Designing a nanobody against a Pseudomonas DUF7683 protein

The target is a DUF7683 domain-containing protein from Pseudomonas, or possibly one domain of it.

Target sequence: MKHVIEVFDRHSEERLLSVEIPNSRHKELAKLMAWHTPEDEFDGYDLSLEQVRTLEGWTGRTLRDENHIVQLVCIE

Starting nanobody: DVQLVESGGGLVQAGGSLGLSCAASGTINIRLTAGWYRQAPGKQREMVATSARSGYTIYADSAKGRFTISRDNAKNTVYLQMNSLKPEDTAVYYCNYQRKYGPDDSYNYWGQGTQVTVSS

Backbone model:
């Protein structure tokens, strides 16, 4: 199970960037997302600006852009 | 706004098969969890199947092994293939899309429903 940040162009829906969240951050990620059950972790989520800012800190990557949509997804 | 157009409902004999589809309008369909729910007369609406953007699927126990949810994100369409239908599957079937922000924080879009009737 891997959690990935995906960045999409708002207009074209093209995926522009995919950034893996380190497994060492799993406990912090669950807190950031307010997950309660294992099933919550498999879903996909639109991220708030505050969540994105935190994730930029963990990954060292620039994710924010007003013309982009940023999602957290689980891949196997 | 997301608008949902359902099709594929109808009358079928027990043991038969039926395919439902639901086309969603909207600019960003790849971010939504898709699903099918149903409501029989006198019962509460219940989940039948859901498909997260990642391809993760959840099925109700009553649907496992008989129903298959799939989606075509390029067409903004979600499908429910129903095999081995039973009279107990008779219900109005609703398609659903969810924009999720957290485990308890989502906005739901519902279709108007399509009737599925399974004769014995």
């Amino acid at each position: 199970m891997k959690h990935v940040i995906e960045v999409f162009d708002r207009h074209s829906e093209e995926r522009l960037l995919s950034v893996e969240i380190p497994n060492s951050r799993h406990k912090e990620l669950a807190k950031l997302m307010a997950w309660h059950t294992p099933e919550d972790e498999f879903d996909g989520y639109d991220l708030s600006l505050e969540q994105v800012r935190t994730l930029e800190g963990w990954t060292g990557r620039t994710l924010r852009d007003e013309n982009h949509i940023v999602q957290l997804v689980c891949i196997e | 706004d997301v608008q949902l157009v359902e099709s594929g409902g109808g009358l079928v004999q027990a043991g038969g098969s039926l395919g439902l589809s639901c086309a969603a309008s909207g600019t960003i369909n790849i971010r939504l969890t898709a699903g099918w729910y149903r409501q029989a007369p006198g019962k509460q609406r219940e989940m039948v199947a859901t498909s997260a953007r990642s391809g993760y699927t959840i099925y109700a126990d009553s649907a496992k092994g008989r129903f298959t949810i799939s989606r075509d994100n390029a067409k903004n369409t979600v499908y429910l293939q129903m095999n081995s239908l039973k009279p107990e599957d008779t219900a109005v079937y609703y398609c659903n899309y969810q924009r999720k922000y957290g485990p308890d924080d989502s906005y739901n879009y519902w279709g108007q429903g399509t009737q599925v009737t399974v004769s014995s």

The target's site mixes acidic residues (E6, E13, E39, D40, D43, D46) with aromatic and aliphatic ones (F8, W35, F42, Y45, I69, V73). The nanobody meets it with three loops, CDR1, CDR2 and CDR3. All structures and outcomes here are computed, with no experiment behind them.

Each step mutates the reference, the best binder so far, and only mutations that enter a new reference carry forward.

1. Problem: What does Y56W/K100N do in CDR2 and CDR3? Solution: Predicted affinity falls sharply. Y56 rests on target F42, while K100 forms a salt bridge with target D43 and contacts Y45 and D46. The variant has no reliable pose. Losing the charge pair may matter, but neither mutation is isolated.

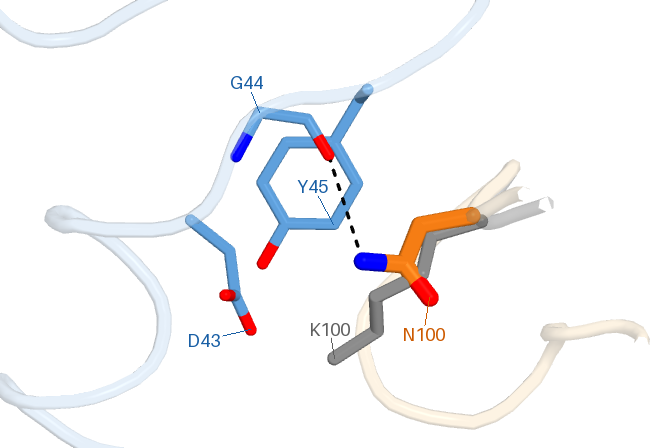
K100N near target D43, G44 and Y45, with the old side chain gray, the new one orange and target residues blue. These views use one predicted model apiece and draw its polar contacts as dashes; only those that persist from model to model count as bonds in the text.

2. Problem: How does G102S in CDR3 fare? Solution: It brings a large predicted loss, and the binder cannot be placed with confidence. G102 only grazes target Y45, so its contacts do not explain this.

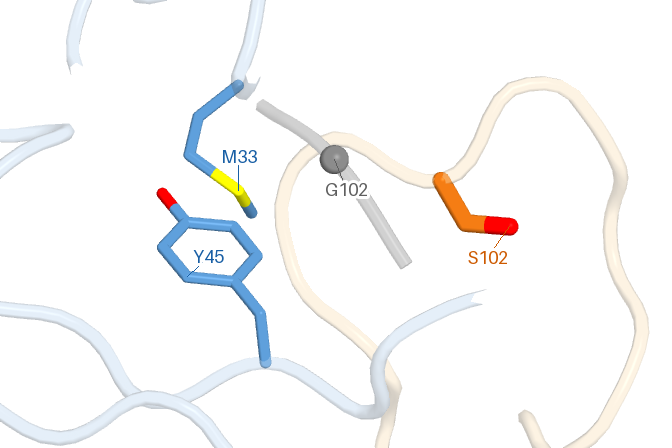
G102S near target M33 and Y45, with the variant laid onto the earlier pose.

3. Problem: What about R31Y/L32Y/G102S, in CDR1 and CDR3? Solution: The modelled interaction gets stronger, giving a new reference. Where R31 lay against target Q71, Y31 makes a backbone hydrogen bond to it and packs against target D43, G44 and V73. Position 32 makes no lasting contact, and S102, tolerated here, skims target Y45. The ring's broad packing plausibly helps, though credit cannot be divided.

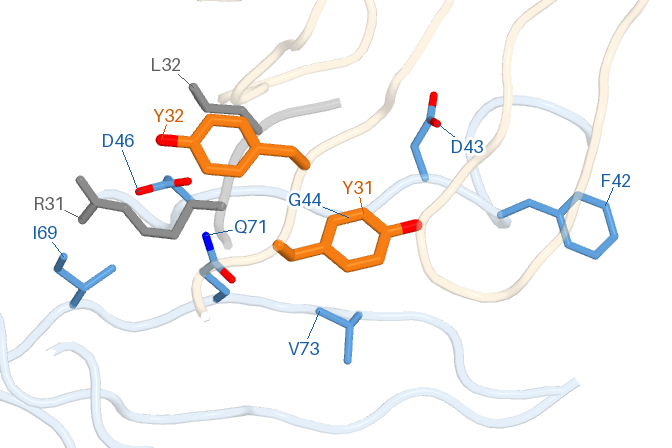
R31Y/L32Y with target D43, G44, Q71 and V73.

4. Problem: What follows from I58M/Y107D, in CDR2 and CDR3? Solution: Predicted affinity rises, and both mutations enter the reference. Position 58 loses a faint touch on target E39, and 107 has no stable contact before or after, leaving the gain unexplained.

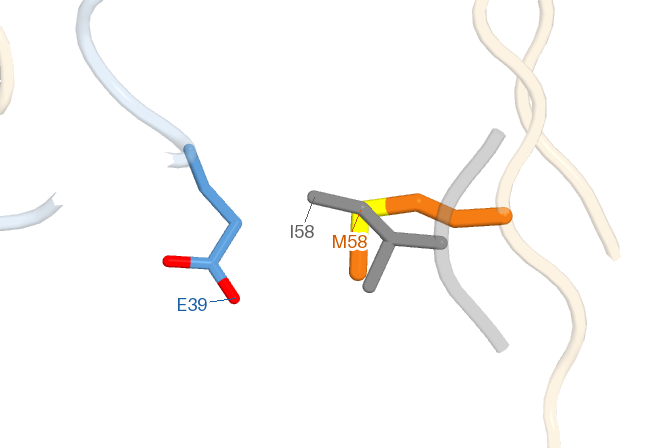
I58M beside target E39.

5. Problem: How does Y31V/S54A/S102A, one mutation per loop, compare? Solution: It is far inferior by the score. Y31 only brushes target E13 in this reference's model, whereas V31 meets target F8 and Q71. Positions 54 and 102 stay marginal. The binder shifts, however, breaking N29's hydrogen bond to target E13 and I30's packing on target I69, which may outweigh the new contacts.

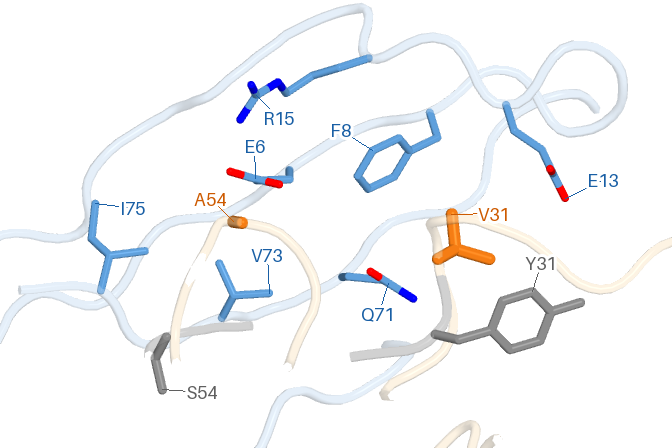
Y31V/S54A with target F8, E13, Q71, V73 and I75.

6. Problem: What does A52F do in CDR2? Solution: The modelled interaction gets weaker. A52 lightly touches target F42, while F52 presses against target D43. A bulky nonpolar ring may be a poor neighbour for that carboxylate.

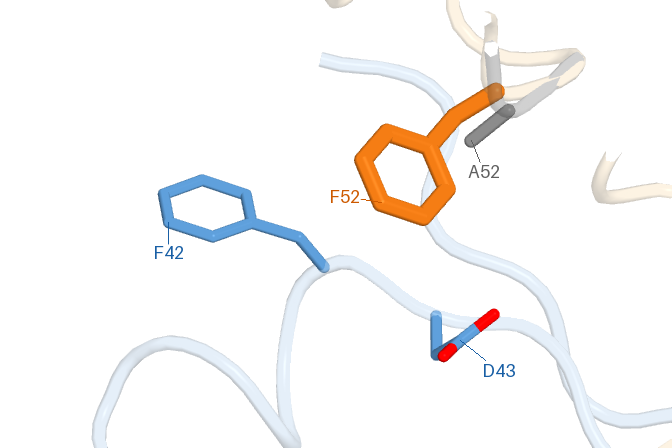
A52F beside target F42 and D43.

7. Problem: What happens with R99I/P103Y in CDR3? Solution: Predicted affinity drops steeply. I99 still touches target D46 but cannot form arginine's salt bridge. P103 nestles against target W35, D40 and Y45, whereas Y103 finds no steady partner, and the pose moves. Either loss could be responsible.

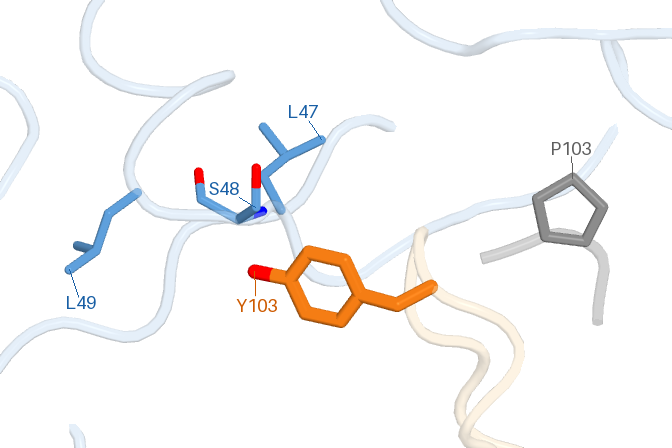
P103Y near target L47, S48 and L49, with the old binder laid onto the new pose.

8. Problem: How does N29F/I30R in CDR1 fare? Solution: The result is a predicted loss. N29 and I30 together cover target F8, E13 and I69, with hydrogen bonds to E13 and Q71. Both replacements disengage as the binder shifts, suggesting that the larger side chains fit poorly.

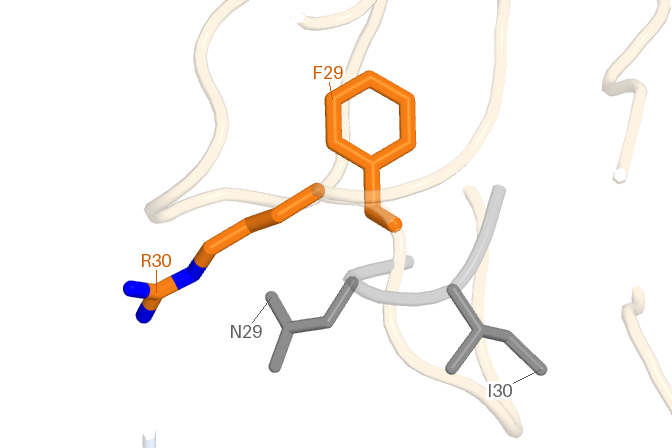
N29F/I30R, with the old binder laid onto the new pose.

9. Problem: What is the effect of A34V in CDR1? Solution: The variant is superior by the score and becomes the reference. Neither side chain holds a target contact, but binder S54 gains a backbone-to-backbone hydrogen bond with target C74. Valine may act indirectly, by adjusting how the loops sit.

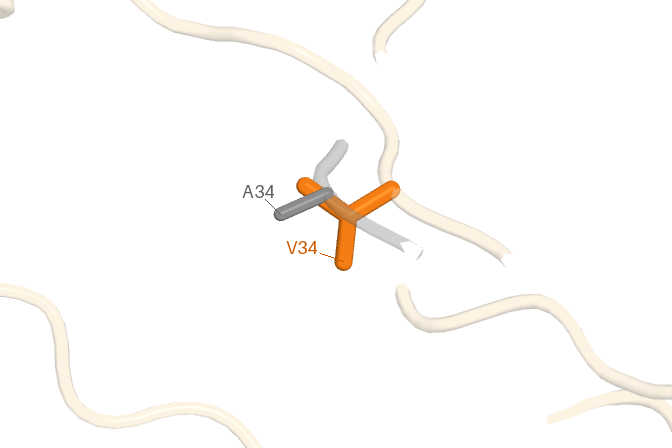
A34V in the binder.

10. Problem: What about A52V in CDR2? Solution: Predicted affinity falls. Alanine's light touch on target F42 and D43 disappears, as does S54's hydrogen bond to the backbone of target F42. Together with A52F, this suggests that position 52 is best kept small.

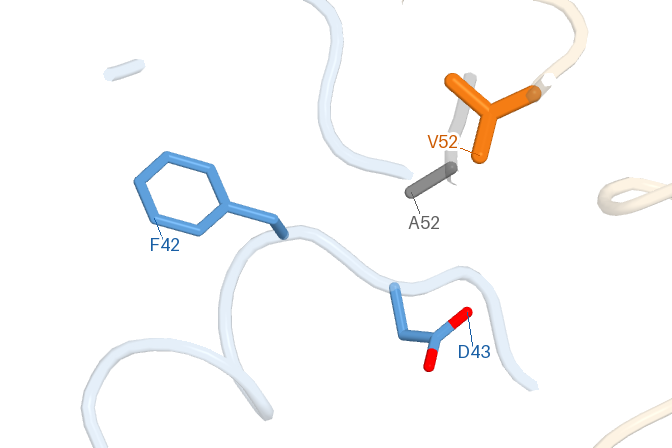
A52V near target F42 and D43.

11. Problem: How does N29I in CDR1 compare? Solution: The modelled interaction gets much weaker. N29 holds target E13 through packing and a backbone hydrogen bond, while I29 makes no lasting contact. Binder I30 and Y31 also lose contacts, although Y31 finds others. A branched, nonpolar residue may rearrange the loop.

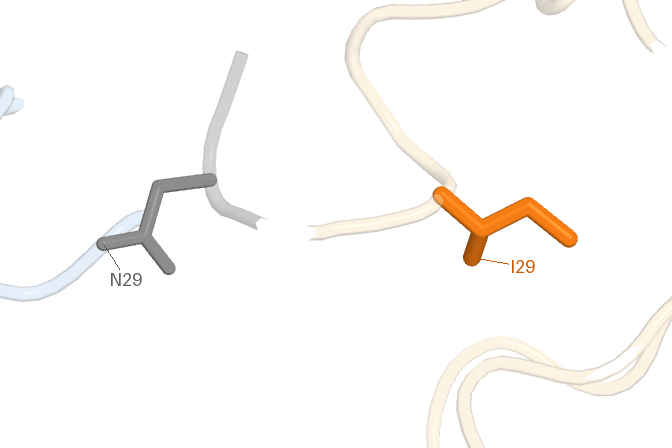
N29I, with the old binder laid onto the new pose.

12. Problem: What does I30H do in CDR1? Solution: A large predicted loss follows. I30 packs against target F8, E13 and I69, but H30 merely skims E13, and neighbouring Y31 lets go of target D43, G44 and V73. The flat, polar ring probably suits this largely hydrophobic patch less well.

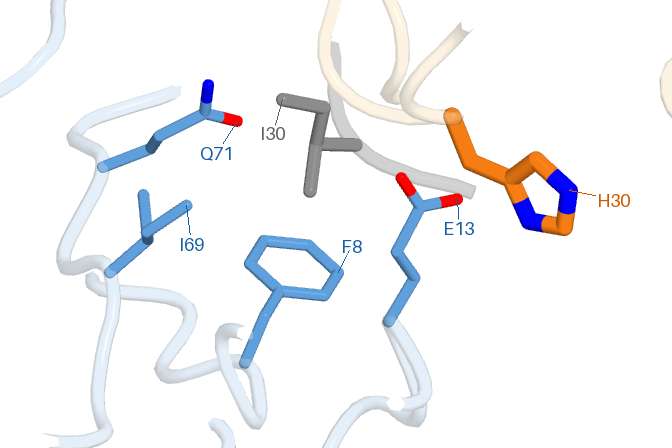
I30H among target F8, E13, I69 and Q71.

13. Problem: What comes of N29G/D104S, in CDR1 and CDR3? Solution: By the score, it is far inferior. G29 keeps only a trace of contact with target E13, and position 104 loses its slight touch on target H36. Binder I30 and Y31 lose the same contacts as with N29I, which points toward position 29 without isolating it.

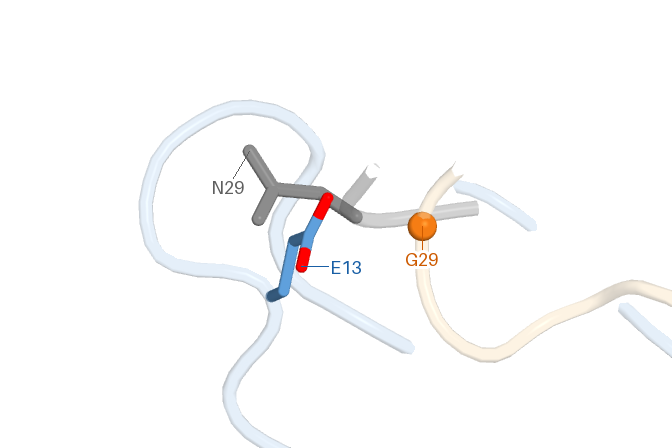
N29G near target E13, with the old binder laid onto the new pose.

14. Problem: How does K100A/Y101F in CDR3 fare? Solution: Predicted affinity falls a long way. A100 retains packing on target Y45 but lacks lysine's salt bridge to target D43 and backbone hydrogen bond with D46. The ring at 101 moves from target D46 to Y45. As in step 1, removing a positive charge from this acidic patch is a plausible cause.

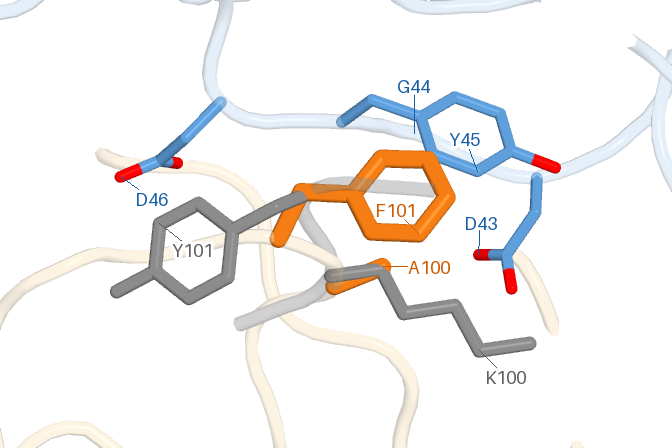
K100A/Y101F with target D43, G44, Y45 and D46.

15. Problem: What happens with I30T/R53T, in CDR1 and CDR2? Solution: The modelled interaction weakens greatly. T30 only brushes target F8 and E13. R53, despite lying near the like-charged target R15, pairs with target E6 and rests on V73. In a shifted pose, T53 instead meets target F8 and hydrogen-bonds to Q71, apparently too little compensation.

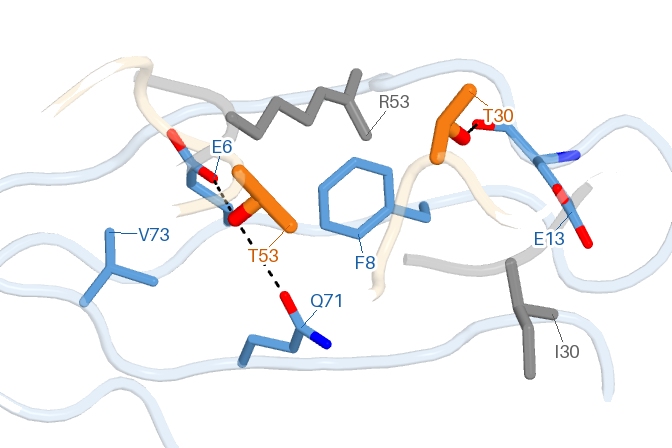
I30T/R53T near target E6, F8, E13, Q71 and V73, with the old binder laid onto the new pose.

16. Problem: What does Y31R/D107Y, restoring two starting residues, do? Solution: The predicted loss is large. R31 forms a salt bridge with target E13 and lies against F8 and Q71, but gives up tyrosine's hydrogen bond to target D43 and packing on G44 and V73. Binder I30 loses packing too. Position 107 has no steady contact either way, making 31 the likelier cause.

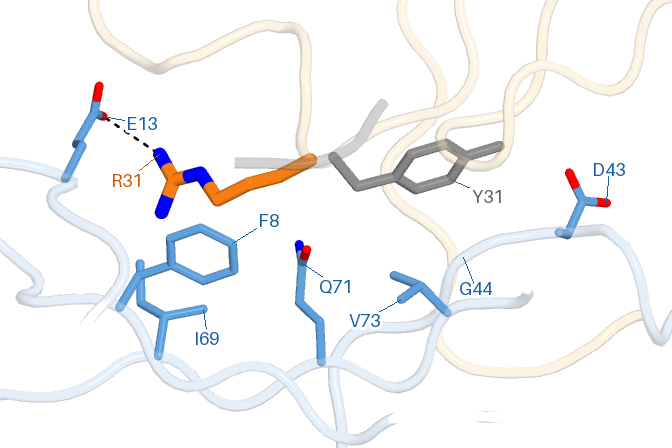
Y31R among target F8, E13, D43, G44, Q71 and V73.

17. Problem: How does I28T/P103Y, in CDR1 and CDR3, compare? Solution: Predicted affinity is much lower. Position 28 grazes target E13 before and after. Y103 trades proline's contacts with target W35 and D40 for target H36, and CDR1's contacts rearrange. Both variants carrying P103Y fare badly, suggesting that compact proline fits better, though neither tests it alone.

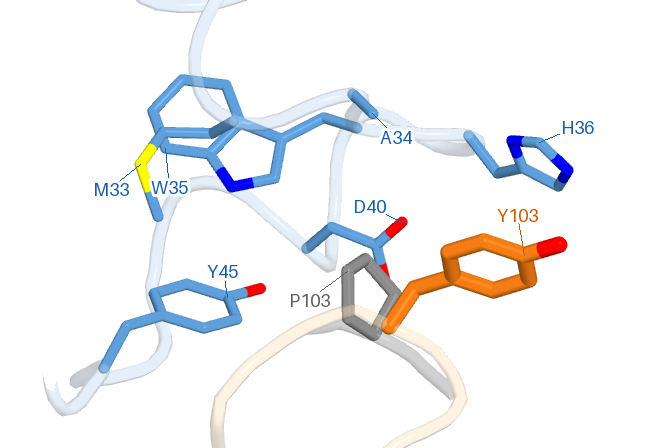
P103Y near target W35, H36, D40 and Y45.

The best design overall comes from step 9 and carries R31Y/L32Y/A34V/I58M/G102S/Y107D. It is far superior to the start by the score, and its interface is predicted with confidence.

Final sequence: DVQLVESGGGLVQAGGSLGLSCAASGTINIYYTVGWYRQAPGKQREMVATSARSGYTMYADSAKGRFTISRDNAKNTVYLQMNSLKPEDTAVYYCNYQRKYSPDDSDNYWGQGTQVTVSS

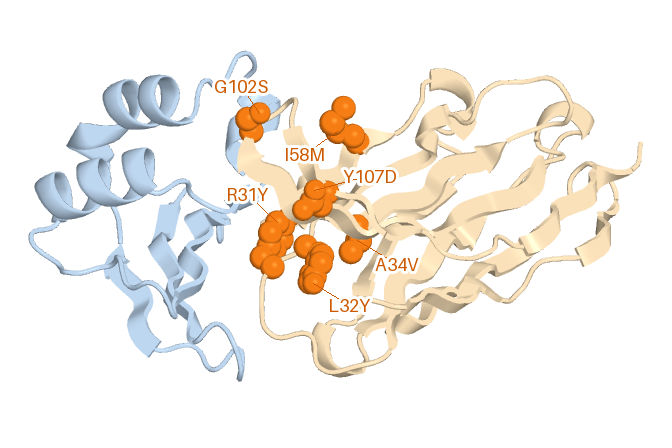
The final complex, with the target pale blue, the binder pale orange and side chains that differ from the start as orange spheres.

In the binder's CDR1, the predictions favor a small polar asparagine at 29 against target E13, a hydrophobic isoleucine at 30 on target F8 and I69, and a tyrosine at 31 that covers target G44 and V73. Binder Y31 and T33 both hydrogen-bond to target D43. Positions 29 to 31 seem to work together, since changing one disturbs its neighbours.

In CDR2 and CDR3, they favor positive side chains opposite the target's acids: R53 with E6, R99 with D46 and K100 with D43. The preferred design also keeps a small residue at 52, S54 bonded to target F42 and C74, and proline at 103 against target W35 and D40. In the final model, binder Y56 and M58 both rest on target E39. Valine is favored over alanine at binder position 34 even without a steady contact.

The predictions disfavor bulk at 52, isoleucine at 29 and histidine at 30. On the less direct evidence of combined mutations, they also disfavor removing those salt bridges or replacing Y31 or P103. A new contact, even a salt bridge, is no assurance of a predicted gain when the packing around it is lost.